# Minibinder substitutions against trigger factor

The target is a Paracoccaceae protein annotated as trigger factor, possibly a single domain of it.

Target sequence: MNSQDNHQSFIPLKFEDFTECFWNISRQIIDHSQGSQLTFTGRCEVSDGWYRESGQLVLADGQVISSTRRYLWKACTGGVDVHFDDEQFFHRIDLASAASQARHFCDPDDYTVSYDFLQWPVWTSLWRVKGPRKQYKMLSIYRKVEL

Starting 76-residue minibinder: MRLDDQDSIIYLAKFVLRLLRRGFRVEVHYDPEENRLRFVITDDDDGDDDDEEIIIESDDLDELEAEVEEVLARRR

In silico complex, binder last:
Amino acid sequence: MNSQDNHQSFIPLKFEDFTECFWNISRQIIDHSQGSQLTFTGRCEVSDGWYRESGQLVLADGQVISSTRRYLWKACTGGVDVHFDDEQFFHRIDLASAASQARHFCDPDDYTVSYDFLQWPVWTSLWRVKGPRKQYKMLSIYRKVEL
Amino acid sequence: MRLDDQDSIIYLAKFVLRLLRRGFRVEVHYDPEENRLRFVITDDDDGDDDDEEIIIESDDLDELEAEVEEVLARRR
């Protein structure tokens, strides 16, 4: 095999590639404003247009609490429009390439998310959030549930 | 939880850490189905026994923080 390998090929994803399965989530949150780190382990599913996740968040003192989130995922040409549960637009995930980046500005805070699909069906999201009173990164790693 | 779903988790964790650093013990109970959060706070002060538990519940983290701070201020 010469220096070419399958790392350089990517077949664009479709909204349906996220559905009909569960995803395990490993998440690490680095809060630069307090010099602290949090972890979350959970699962999500995209079904009937809803992204729903649930799992366990570990607090600074080791307490574990259950946590859930949901967003409305709407298929669009070449991607997914992500909305909050009141249907307000949040950001778009571009599925036409192995990497997608979006920015959501909520004055005075700046939210940037990077998605990486190159190792599909393992994919990641990385949020970088900066504002006067918050500064954190949130990395989530998604792995397809094999059953 | 809304625009700040991810912010809400971080904000919760920040607030708990801040209470711990002030010398309180804090038990956190969260019901995700009803989005209801309950803090049980004990002041570690002392021999007397006035280990009164302060119990505050809310479905909004800003309201929870404000109520906790108001209650803690009145005890002093």

The site lies mostly on the target's β-strands. It combines aliphatic residues (I29, L38, L57, I65), aromatics (Y111, W127, Y136) and polar loop residues (Q34, D61, K134). The binder meets it mainly with its first helix and first strand.

Nothing here has been made or assayed, so all structures and binding effects are predictions. Each mutant is built on and compared with the reference, the best design so far.

## L3F, K14A and Y30Q

Engineered into the starting design, these substitutions are predicted to tighten binding. Binder Y30 only grazes target S66 and S67, whereas Q30 packs against target I65 and S66 and hydrogen-bonds to the S66 backbone. A14 keeps the contact with target Q34 but gives up those of K14 with target D31, S33 and R133. Neither L3 nor F3 has a steady contact. Q30 is a plausible contributor, though it is not isolated. This mutant becomes the reference.

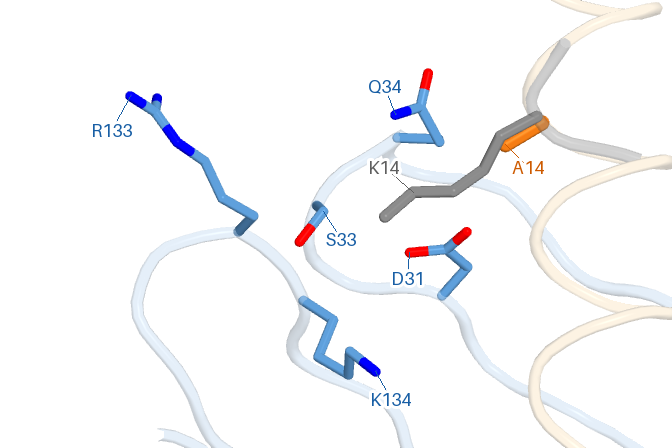
K14A near target D31, S33, Q34 and R133, with the old side chain gray, the new one orange and target residues blue. Each close-up shows one of several predicted models, with close polar atoms joined by dashes; the text counts only contacts that most of the models share.

## F3K, R18K and L20Q

Calculations indicate that this set is roughly neutral toward complex formation. Binder Q20 adds a hydrogen bond to target D61, against which L20 only packs, and K18 rests on target Q34, which R18 merely brushes. Position 3 stays unengaged, and binder I9 loses target S67. The reference is unchanged.

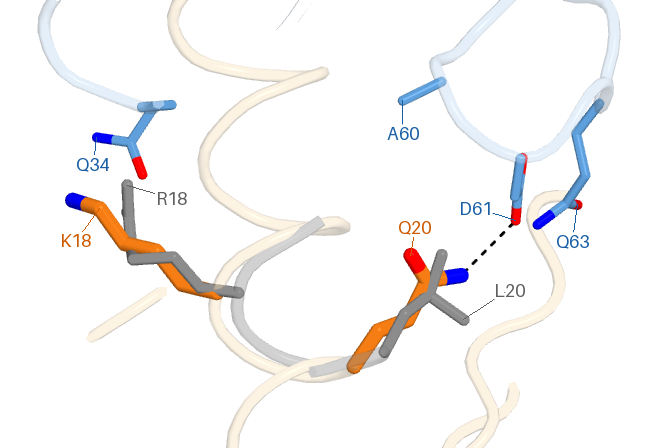
L20Q and R18K with target Q34, A60, D61 and Q63.

## D7N and Q30N

Think of this pair as a large predicted downgrade to binding. In the reference, binder D7 hydrogen-bonds to target Y111 and Y136 and forms a salt bridge with target K134. Asparagine removes that charge, and at position 30 it shortens the reach toward target S66. Either could matter, but the mutant cannot be docked reliably enough to tell.

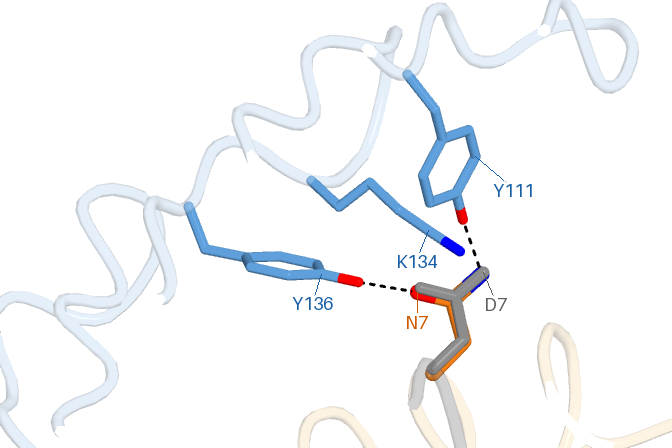
D7N with target Y111, K134 and Y136.

## D7F and Q30I

Against the reference, this pair is predicted to give a far poorer binder. Its placement is again uncertain. Neither new side chain can supply the hydrogen bonds of binder D7 or Q30. Since both polar and hydrophobic replacements fare badly, at least one original residue seems specifically needed.

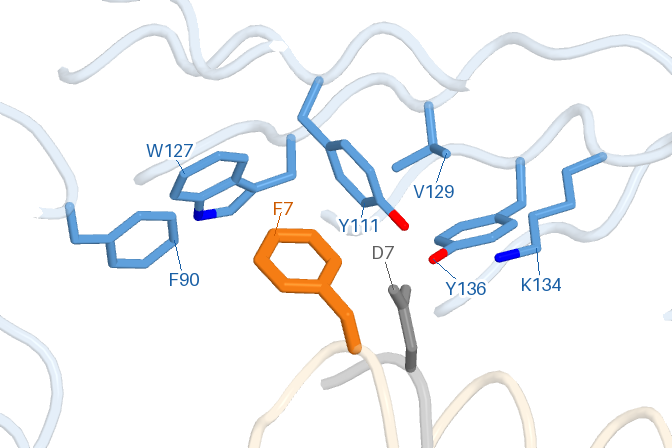
D7F with target Y111, W127, K134 and Y136.

## I10Q and L12F

These substitutions loosen modelled binding sharply, and no trustworthy complex emerges. Binder I10 packs against target I29 and Y136, a surface probably ill suited to a polar amide. Binder L12 only skims target I65, and a phenyl ring might crowd the interface. The two effects cannot be separated.

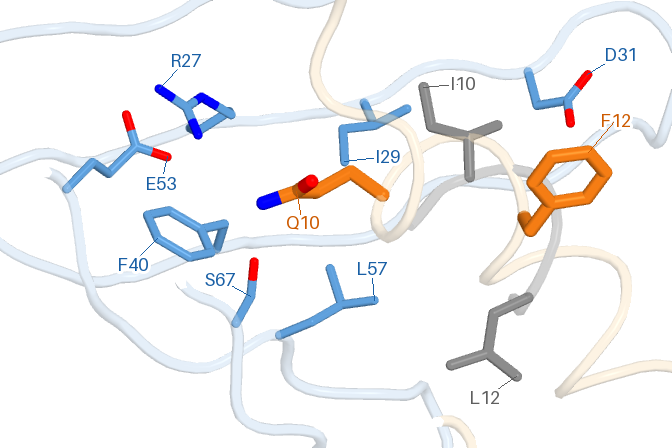
I10Q and L12F with target I29, D31, F40, L57 and S67.

## L20Q and E65Y

The calculations indicate that this pair favors complex formation. Binder Q20 trades leucine's packing on target D61 for a hydrogen bond, a natural match for a carboxylate. Binder position 65, in the second helix, makes no steady contact before or after. Elsewhere, binder M1 gains backbone hydrogen bonds with target S66 and T68, although binder R2 approaches the like-charged target R70 and binder Q6, I9 and V16 shed some contacts.

L20Q was also in the earlier neutral mutant, so it cannot take sole credit, and the contacts do not explain any role for Y65. This mutant becomes the reference.

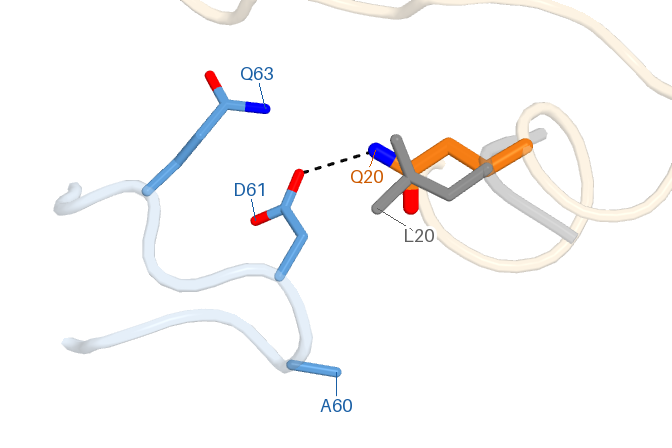
L20Q with target A60, D61 and Q63.

## Q6L and L61V

This pair amounts to a large downgrade in predicted binding. Binder Q6 packs against target W127 and M138 and hydrogen-bonds to target Y136, while leucine retains only M138. Binder position 61 has no steady contact in either form. The M1 backbone pairing also disappears. The site probably needs a polar group here as well as packing.

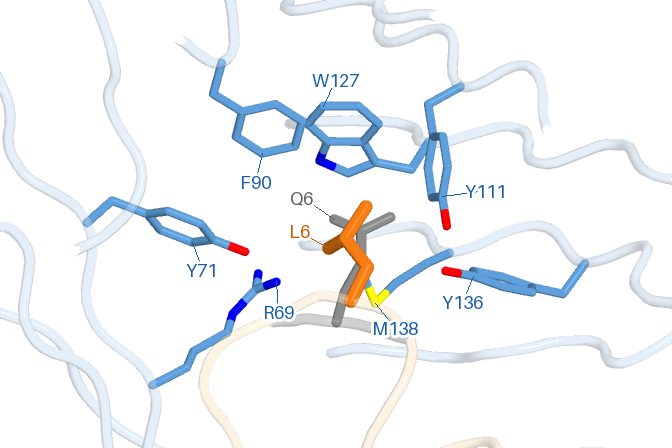
Q6L with target R69, W127, Y136 and M138.

## A14S and L61V

Compared with the reference, this mutant is expected to be a poorer binder. Binder S14 packs on target Q34 just as alanine does, and V61 remains out of contact. Binder Y11 gains a hydrogen bond to target K134, but the M1 pairing is lost. The substituted residues' own contacts do not explain the decline.

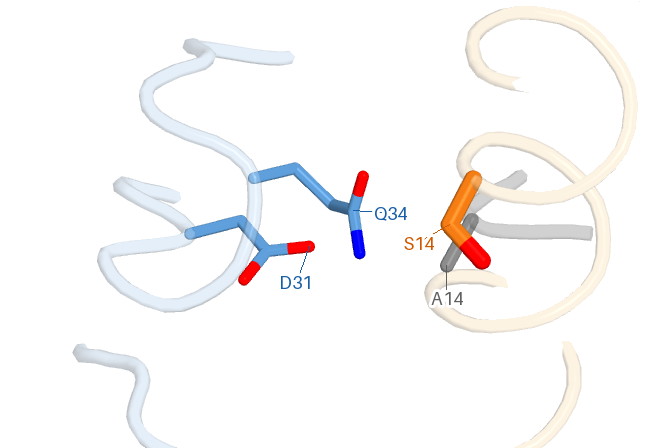
A14S with target D31 and Q34.

## F3K, Q6L and R21N

Together, these substitutions greatly weaken predicted binding. In the current reference, binder F3 packs on target S67 and pairs its backbone with target T68. K3 instead sits near the like-charged target K134. Binder L6 touches target R69 and M138 but again misses W127 and Y136, while N21 loses arginine's hydrogen bond to the target Q34 backbone. The M1 pairing goes too, leaving several possible causes.

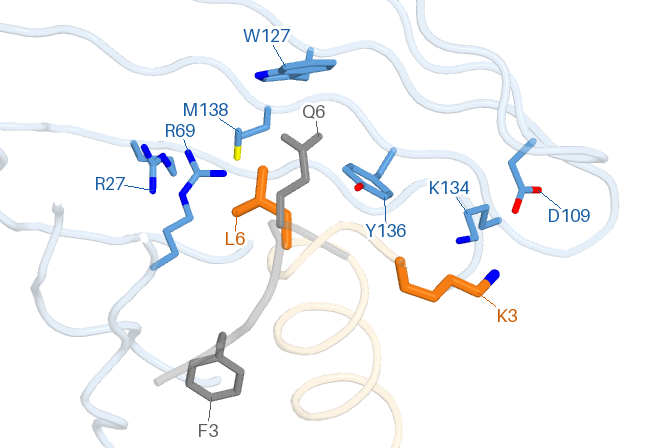
Q6L and F3K with target R69, W127, K134, Y136 and M138.

## D5Y and Q20M

Calculations indicate that this pair strongly disfavors complex formation, with no dependable binding geometry. Binder D5 lies against target F84, where tyrosine adds considerable bulk. Methionine cannot reproduce the hydrogen bond from binder Q20 to target D61. Earlier references tolerate a hydrophobic leucine at position 20, which casts some suspicion on D5Y.

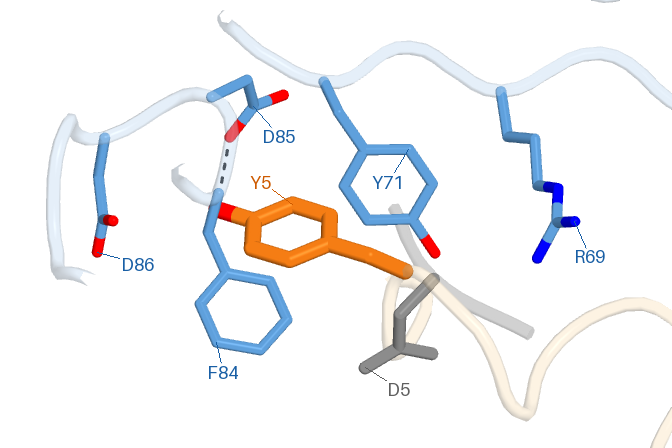
D5Y with target R69, Y71, F84 and D85.

## R2K, I9V and A13N

Think of this set as a downgrade to computed binding. Binder K2 no longer sits near target R70, and V9 still packs on target L57. Binder N13 keeps alanine's contact with target L38 and adds hydrogen bonds to target S36 and the A60 backbone. However, the M1 pairing and the F3 contact with target S67 vanish. The new hydrogen bonds may not repay these losses or the cost of stripping water from an amide.

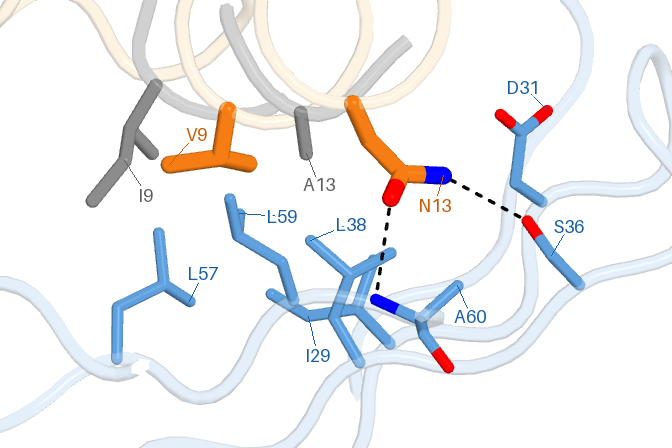
A13N and I9V with target S36, L38, L57 and A60.

## Q6A, I10Y and A14L

Against the reference, these substitutions are predicted to leave a much poorer binder. Binder A6 loses target W127, Y136 and M138, only grazing R69 and Y71. Binder Y10 keeps target I29 but loses Y136, and L14 contacts target D31, L38 and Y136 instead of Q34. The M1 pairing is absent. The larger side chains may displace the helix just as it loses the grip of Q6.

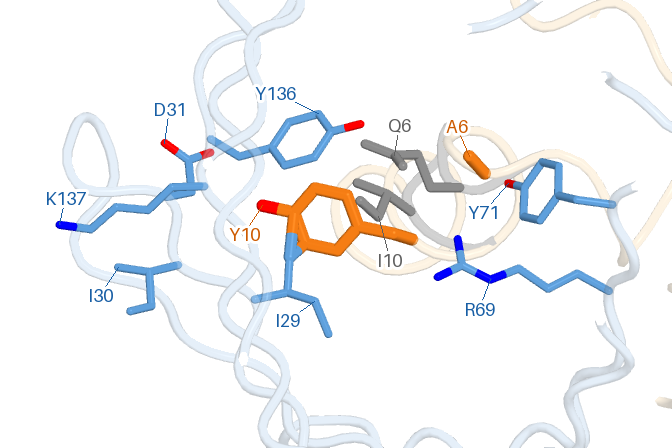
I10Y and Q6A with target I29, R69, Y71 and Y136.

## I9L and Y11E

Engineered into the reference, this pair roughly preserves predicted binding. Binder L9 extends its packing from target L57 to I65 and S67. Binder E11 forms a salt bridge with target K134, where tyrosine has no steady contact. M1 loses its bond to target S66, perhaps offsetting these gains. Neither substitution is carried forward.

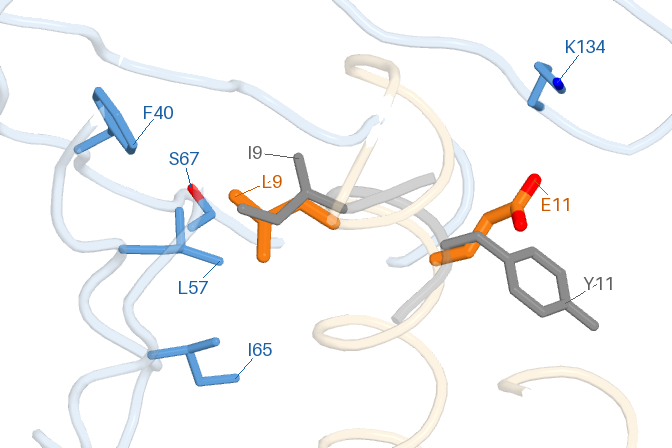
I9L and Y11E with target L57, I65, S67 and K134.

## Y11E and A14S

The calculations find this pair about neutral toward complex formation. Binder E11 now only brushes target K134, so its salt bridge appears unreliable. Binder S14 adds a hydrogen bond to its packing on target Q34. Serine's tolerance here suggests that L61V contributes to the earlier decline alongside A14S. The reference stands.

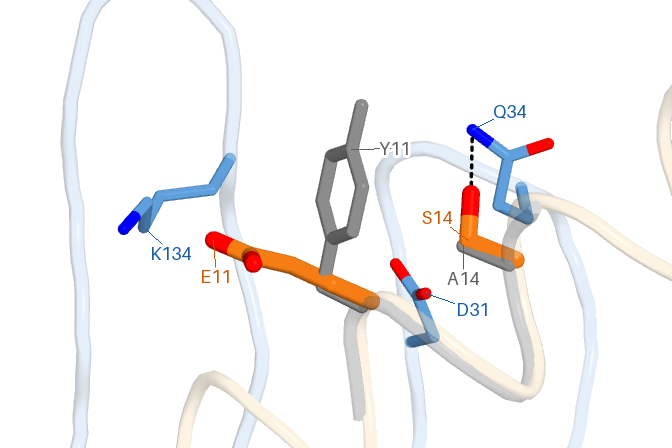
A14S and Y11E with target D31, Q34 and K134.

## F3K, D4A and D5E

This set counts as a predicted downgrade to binding. Binder K3 leaves target S67 and T68 for C106. Binder A4 escapes a like-charge approach to target D85 and packs on target F90 and Y111, but E5 moves from target F84 to Y71 and approaches D85 itself. The M1 pairing is lost, suggesting a less favorable arrangement of the binder's N-terminus.

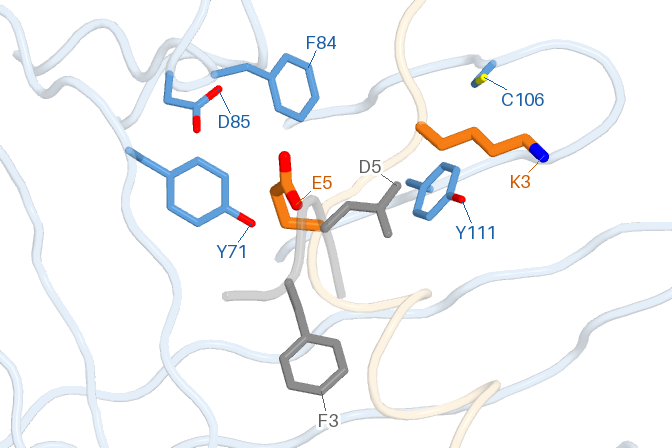
F3K and D5E with target Y71, F84, D85 and C106, with the old binder overlaid on the new pose.

## F3K, R18K and R21G

Relative to the reference, this mutant is expected to bind far more poorly. None of the new residues holds a steady contact, so the links from binder F3 to target S67 and T68, and from binder R21 to target Q34, disappear along with the M1 pairing. F3K and R18K appear together in an earlier neutral mutant, which points toward R21G, a substitution that may also destabilize the helix. However, F3 was unengaged in that earlier reference.

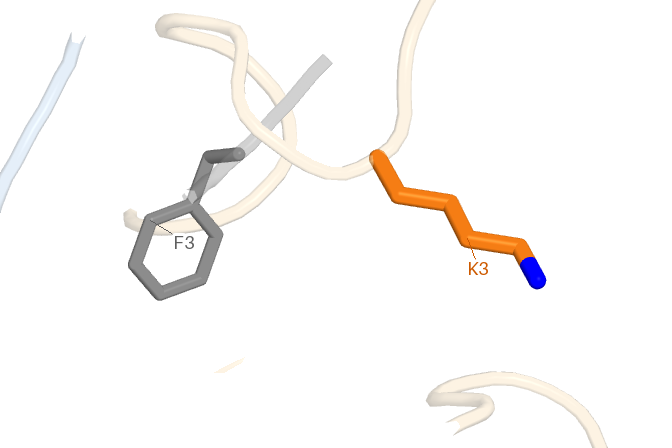
F3K with the old binder overlaid on the new pose and no target residue near enough to draw.

## Final design

The best design carries L3F, K14A, L20Q, Y30Q and E65Y. It is predicted to bind far better than the start, with a confidently modelled interface.

Final sequence: MRFDDQDSIIYLAAFVLRLQRRGFRVEVHQDPEENRLRFVITDDDDGDDDDEEIIIESDDLDELYAEVEEVLARRR

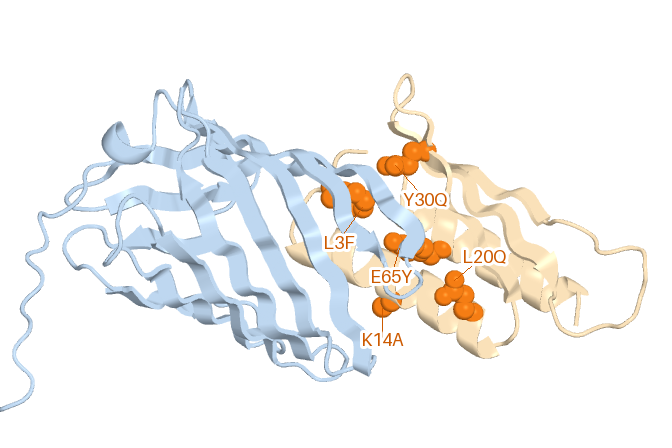
The final complex, with the target pale blue, the binder pale orange and side chains that differ from the start shown as orange spheres.

## What the predictions favor

Because substitutions come in groups, preferences at single positions remain inferences. On the binder's first helix, the predictions favor glutamine at 6 and aspartate at 7, making polar contacts around target Y111, K134 and Y136. They favor aliphatic residues at 9 and 10 against target L57 and I29, and small residues at 13 and 14 beside target L38 and Q34. Binder Q20 suits target D61, and binder R21 reaches the target Q34 backbone.

Along the target strand from Q63 to T68, the favored arrangement uses backbone hydrogen bonds from binder M1, F3, V26 and V28, supported by the glutamine at binder position 30.

The predictions argue against removing the polar group at binder position 6 or the charge at 7, placing a polar or bulky residue at 10, shortening R21, or disturbing the N-terminal pairing. Extra hydrogen bonds or salt bridges at binder positions 11, 13 and 14 bring no predicted gain in the combinations tried.